# Editing a minibinder against a Caballeronia histidine kinase

Our target is a PAS/PAC sensor hybrid histidine kinase from Caballeronia.

Target sequence: MKKILFVDDSKDTADALCAFGSALGHTCAVAYNGESAVSQAAEDTYDIVFLDLMLPDTDGIAVCLEIRKGRSQSARIIALTGSNELIDKERRCIDAWLLKPPRMDELEQLLL

Starting minibinder: DSDERREEAFEEMAEFFQDFAEYIQRKMKEIEEEEDDDESDEARREEIIRFLAALAAARGLFLRFFERIMQQ

Predicted structure:
Amino acid sequence: MKKILFVDDSKDTADALCAFGSALGHTCAVAYNGESAVSQAAEDTYDIVFLDLMLPDTDGIAVCLEIRKGRSQSARIIALTGSNELIDKERRCIDAWLLKPPRMDELEQLLL
Amino acid sequence: DSDERREEAFEEMAEFFQDFAEYIQRKMKEIEEEEDDDESDEARREEIIRFLAALAAARGLFLRFFERIMQQ
Repeated sequence: MKKILFVDDSKDTADALCAFGSALGHTCAVAYNGESAVSQAAEDTYDIVFLDLMLPDTDGIAVCLEIRKGRSQSARIIALTGSNELIDKERRCIDAWLLKPPRMDELEQLLL
Repeated sequence: DSDERREEAFEEMAEFFQDFAEYIQRKMKEIEEEEDDDESDEARREEIIRFLAALAAARGLFLRFFERIMQQ
């Protein structure tokens, strides 16, 4: 069982991922923008953060770097992206990547 | 142009929820097969109920997404 934060500005996507993680028995929370994501990751220690890099208020990499400064600094951060071409090699903060829409088998494997 | 982007977003979300539903159905089948061993029925029933609730939530989320797309 893990504590997981799903960060996506699409409420439909974030809520669906949260429902999936909860069905697997994990503790899940959602954040719909970068500011909320950083705040929540600082208030609790998350094991995994699924981070959409396309956020309305800030760059997702900036969010990742801020999370690394707080209580969730050791979280496994998994980027959600619409294209592998958006993944820049400078993104060493990111531990893994998933294409949107992610497959549930891939999500399950990453939650283990 | 914006119609094309809207169609792509719908297709991606529909594919996501279809995969979600298929995954939950597979997990429920696996749990049902395990119940042949007389393990804790209450624990297994709770797990099945949790998966059913997740499936219902996913369908509700997709329907709300669909309604929003239609309003645009």

Every structure and outcome here reflects how a predictive model sees the interface; nothing is measured at the bench.

## 1. F16L+D19H+Y23F+L61I

We begin with F16L+D19H+Y23F+L61I, which is predicted to strengthen binding. The model cannot place the starting design reliably, but it docks this mutant. On the binder's first helix, L16 meets target T13, L17 and P101, while F23 meets target F20, M104, D105 and E108. H19 lies along target P101 to M104, hydrogen bonding to the P102 backbone. On the second helix, I61 rests against target D12, D15 and A16.

Shedding a negative charge and a hydroxyl may suit this partly acidic, partly greasy surface, though we cannot credit any single edit. We carry all four forward.

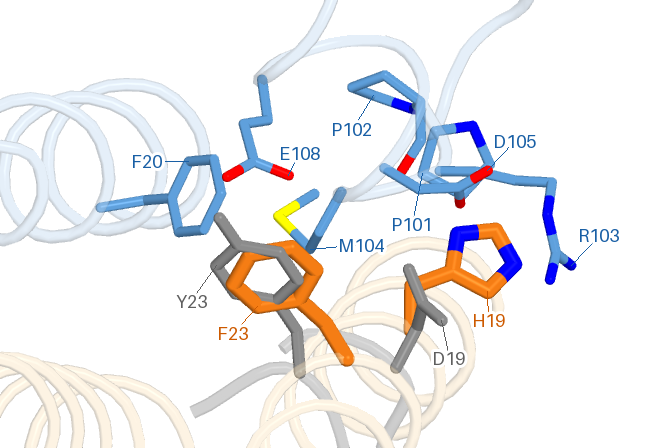
Y23F and D19H beside target F20, P101 to D105 and E108, with old side chains in gray, new ones in orange and target residues in blue. Dashes in these pictures mark polar contacts in a single prediction; the discussion ignores those that don't recur across predictions.

## 2. F23L

With F23L, predicted binding is far weaker. The binder's ring lies against target F20, M104, D105 and E108; with leucine there, the model loses confidence in the complex. Leucine is still hydrophobic, so the patch probably needs the ring's broad, flat face. We keep F23.

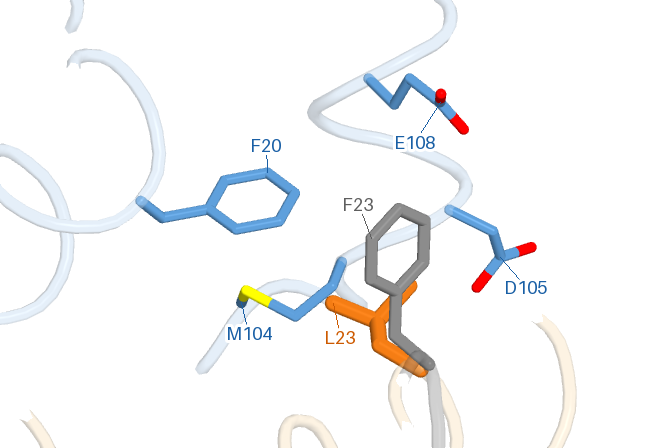
F23L overlaid on the earlier pose, near target F20, M104, D105 and E108.

## 3. E12H+M13I+F23L+F62L

Next comes E12H+M13I+F23L+F62L, which is much less likely to bind, by the model. Besides the F23 ring, it replaces E12, which forms a salt bridge with target K100, and M13, which touches target D12. Binder F62 has no consistent partner. No reliable complex emerges, but F23L alone does that, so we learn little about the other edits.

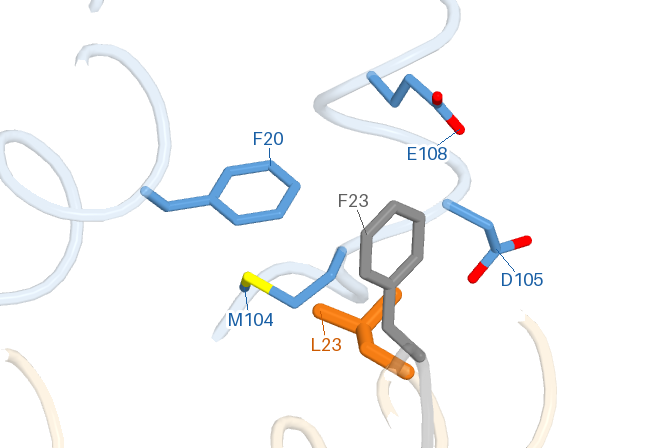
F23L placed in the earlier pose, among target F20, M104, D105 and E108.

## 4. F23W

F23W leaves predicted affinity about the same. Tryptophan keeps the old ring's partners, reaches target L24 and hydrogen bonds to target E108. Elsewhere, binder I61 gains target A19, but E12 loses its salt bridge, L16 leaves target T13, and R50 loses its hydrogen bond to the target A23 backbone. The gains and losses plausibly cancel, and we stay with phenylalanine.

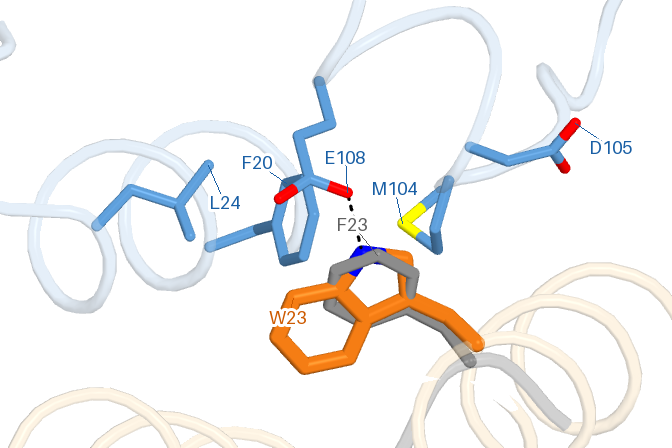
F23W with target F20, L24, M104, D105 and E108.

## 5. F20I

Predicted affinity increases with F20I, on the binder's first helix. The phenylalanine touches target A16, F20 and M104, whereas isoleucine touches only M104. Notice that the contacts alone do not explain the gain. Perhaps the smaller side chain lets its neighbors settle more comfortably. This becomes the best design so far.

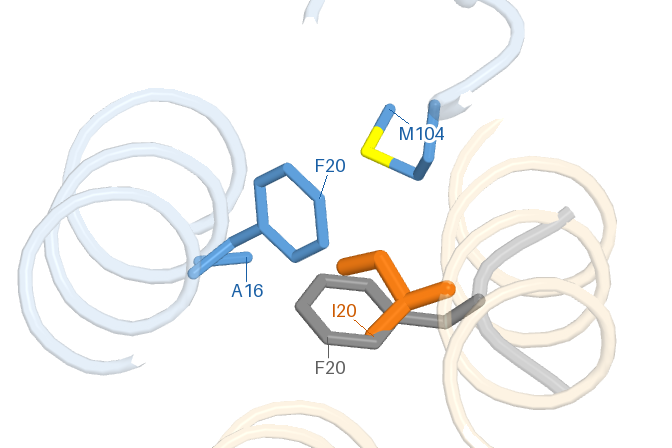
Binder F20I facing target A16, F20 and M104.

## 6. I20L+R68V

I20L+R68V is predicted to weaken binding sharply, leaving no dependable docking. Leucine moves the branch point of the side chain facing target M104, and valine cannot make the salt bridge from binder R68 to target D12. Either shape or charge could be responsible, and we keep neither edit.

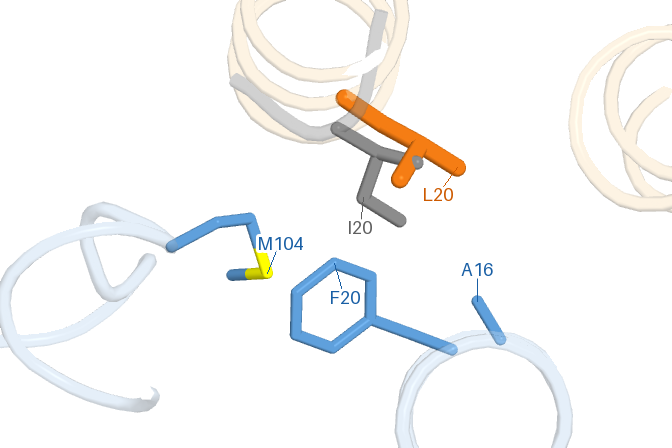
I20L superimposed on the earlier pose, with target A16, F20 and M104.

## 7. I24L

With I24L, predicted binding is stronger. Isoleucine at this first-helix position makes no lasting contact, but leucine reaches target F20, and binder I20 now touches target A16. Leucine branches farther from the backbone, which may put its methyl groups within reach of the target's ring. We carry it forward.

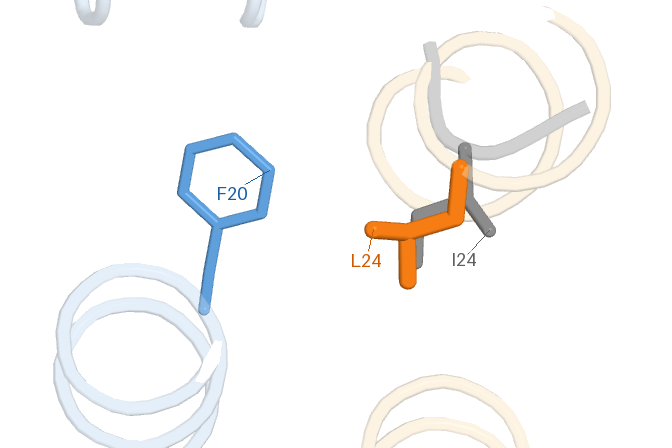
I24L next to target F20.

## 8. A54G

A54G makes the design far less likely to bind, by the model. This second-helix alanine only grazes target A23, so its contacts hardly explain why the docking becomes uncertain. Glycine can loosen a helix, which may matter in this particular sequence. The best design so far is unchanged.

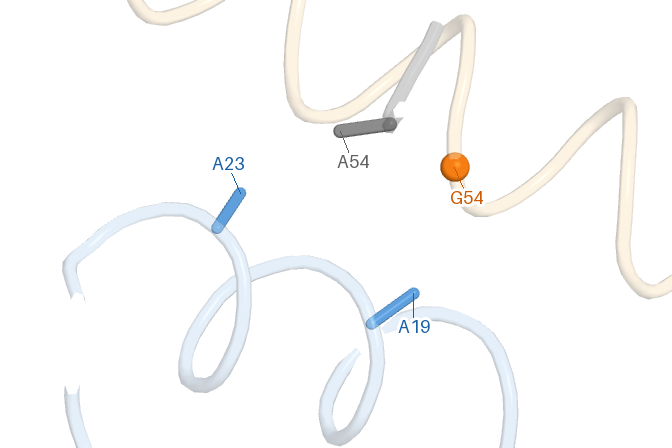
A54G across from target A19 and A23.

## 9. E12D+H19Q+K27R+F51R

For E12D+H19Q+K27R+F51R, predicted affinity decreases steeply. All four original residues touch the target: E12 at P101, H19 at P101 to R103, K27 through a salt bridge to E108, and F51 at A23 and L24. The mutant has no trustworthy placement. A charged arginine facing nonpolar target A23 and L24 is one suspect, but it is not isolated here.

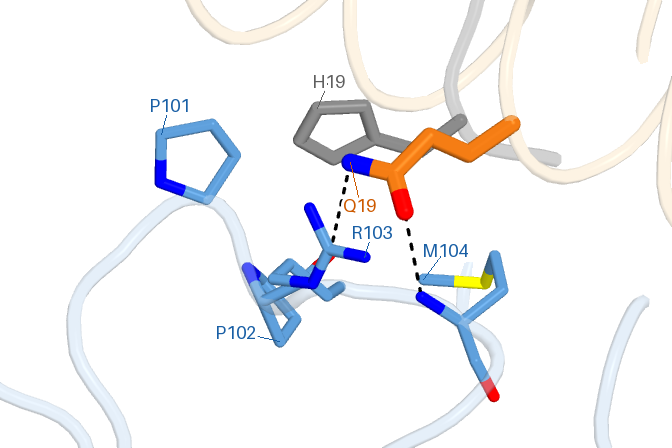
H19Q alongside target P101, P102, R103 and M104.

## 10. E12S+F51K+I61A+R68I

Now take E12S+F51K+I61A+R68I, whose predicted binding is much weaker. It shortens the side chain on target P101, offers a charge to target A23 and L24, trims the contact with target D12, D15 and A16, and removes the salt bridge to D12. With so much disturbed, we cannot say which edit unsettles the complex.

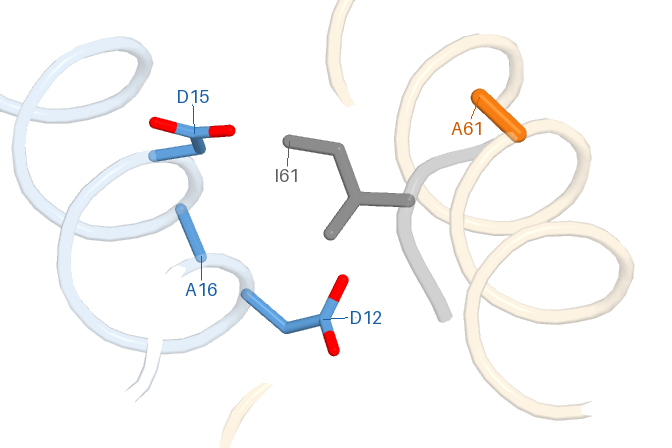
I61A set into the earlier pose, by target D12, D15 and A16.

## 11. F23A+R50S

F23A+R50S is predicted to weaken binding greatly, and no clear arrangement survives. Alanine removes the ring from target F20, L24, M104, D105 and E108, while serine is probably too short to replace R50's hydrogen bond to the target A23 backbone. Given what we saw with leucine, losing the ring may be enough.

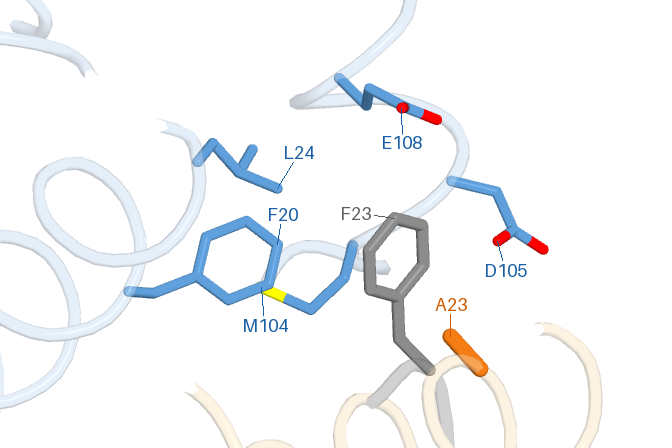
F23A on the earlier pose, surrounded by target F20, L24, M104, D105 and E108.

## 12. F51L

The single edit F51L brings a large decrease in predicted affinity. Binder F51 covers target A23 and L24 from the second helix, and with leucine the model cannot settle on a complex. Since even a hydrophobic replacement falls short, the ring's size or shape seems to matter. F51 stays.

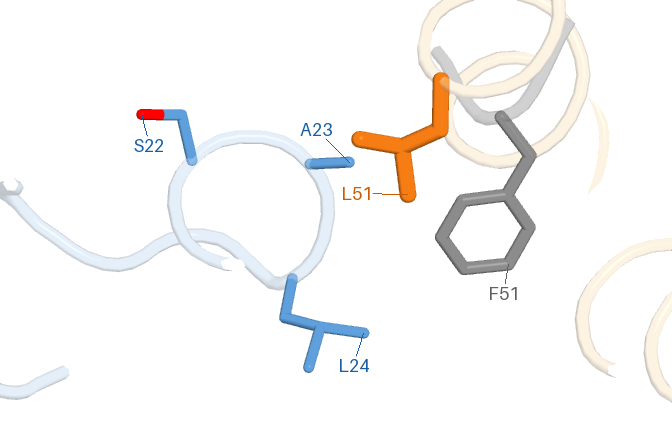
F51L overlaid on the earlier pose, near target S22, A23 and L24.

## 13. E12D+F23Y

E12D+F23Y is inferior by the score, although it still docks. The shorter aspartate only brushes target P101. Tyrosine hydrogen bonds to target E108 but gives up target L24. Elsewhere, new contacts include a salt bridge from binder E22 to target R103, while L16 loses target T13 and P102, and I20 loses target A16. The added polar contacts apparently do not repay the lost packing, though we cannot separate the two edits. Both are left behind.

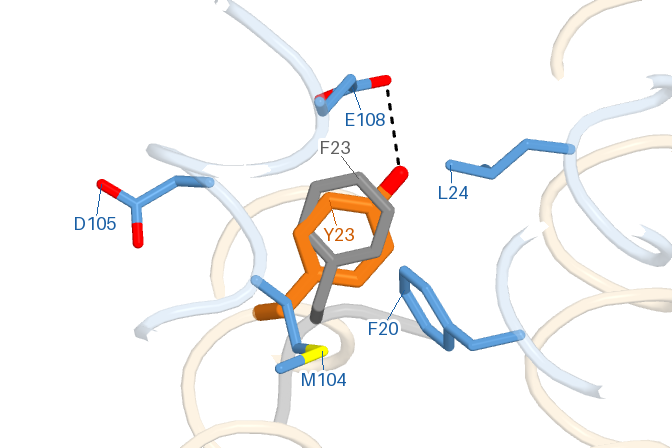
F23Y with target F20, L24, M104, D105 and E108.

## 14. F17Y+A54G

For F17Y+A54G, predicted binding is far stronger, making this the best design so far. Neither ring at binder position 17, on the first helix, holds a contact with the target. G54 skims target A19 and A23, R50 gains target G25, and K27 loses its salt bridge to target E108.

These small shifts do not explain so large a gain. Remember that A54G alone is strongly disfavored, so adding F17Y is what makes the difference. Tyrosine might alter how the binder's helices fit together, but without F17Y alone we cannot tell whether glycine now helps or is merely tolerated.

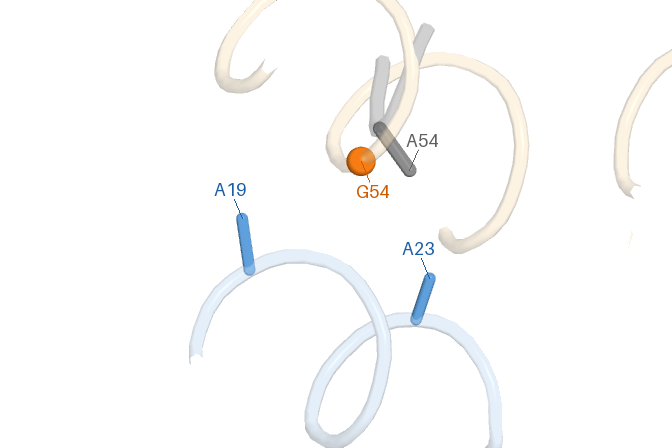
A54G beside target A19 and A23.

## 15. L16V+I20A+A57G+F65K

L16V+I20A+A57G+F65K is much less likely to bind, by the model, which finds no convincing fit. It shrinks L16, which meets target T13 and P102, and I20, which now meets target A16, F20 and M104. It also removes a methyl near target A19 and a ring against target D12. Lost packing is a likely cause, though we cannot divide it among the edits.

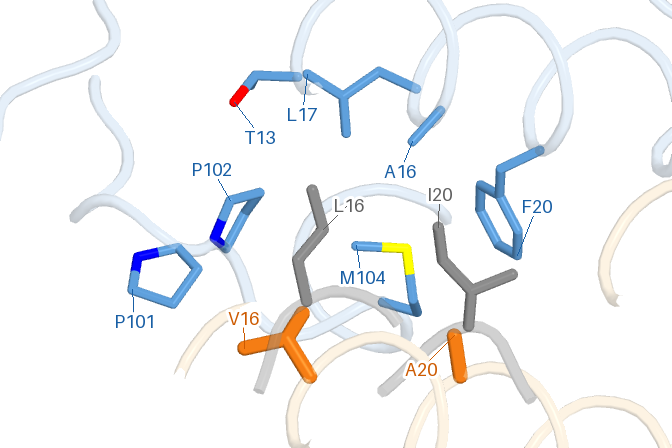
L16V and I20A on the earlier pose, with target T13, A16, L17, F20, P101, P102 and M104.

## 16. H19Y+R50E+I61R+F65R

With H19Y+R50E+I61R+F65R, predicted affinity decreases heavily, and the binder's position becomes uncertain. Binder H19 and R50 hydrogen bond to the target backbone at P102 and A23, and both are replaced. Arginines at 61 and 65 could in principle pair with target D12 and D15, but they displace side chains already packed there. Any charge attraction seems insufficient to offset the combined changes.

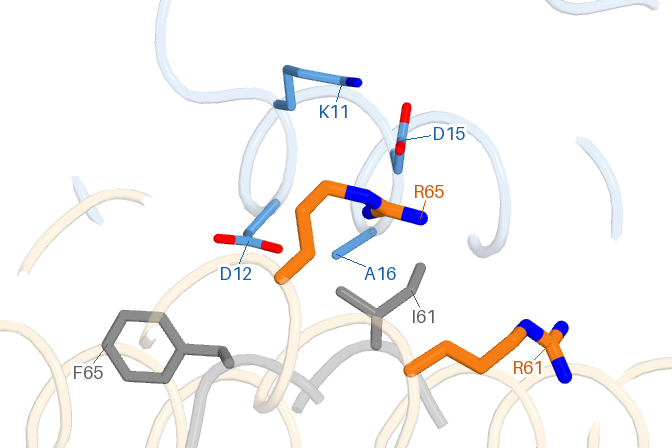
I61R and F65R on the earlier pose, facing target K11, D12, D15 and A16.

## What the target asks of a binder

The overall best is mutant 14, carrying F16L+F17Y+D19H+F20I+Y23F+I24L+A54G+L61I. The model is confident in its interface, and its predicted binding is far stronger than the start's.

Final sequence: DSDERREEAFEEMAELYQHIAEFLQRKMKEIEEEEDDDESDEARREEIIRFLAGLAAARGIFLRFFERIMQQ

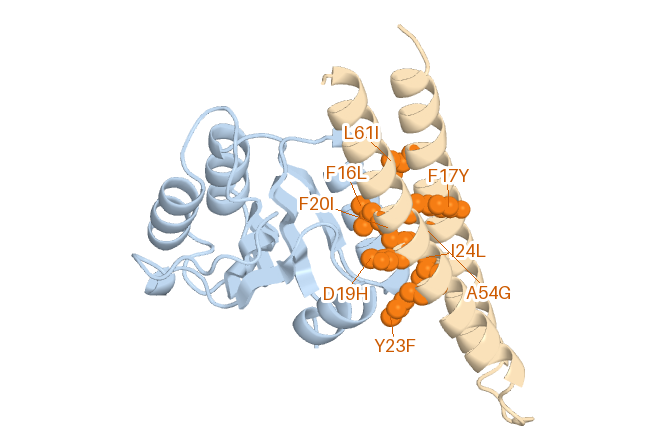
The whole final complex, with the target pale blue, the binder pale orange and side chains that differ from the start as orange spheres.

The predictions favor a hydrophobic stripe on the binder's first helix: L16 against target T13 and P102, then I20, F23 and L24 around target F20, with I20 and F23 also reaching M104. Position 23 appears to need a ring, with phenylalanine and tryptophan about equal. On the second helix, they favor phenylalanine at 51 over target A23 and L24.

The favored design also packs I61 and F65 near target D12, pairs R68 with that aspartate, and hydrogen bonds to the target backbone through H19 and R50, although the evidence for these comes only from combined edits.

The predictions argue against shrinking the rings at 23 and 51, and against edit sets that put charges where nonpolar side chains pack. Glycine at 54 is favored only together with Y17, and an extra hydrogen bond to target E108 brings no predicted gain in either mutant that makes it.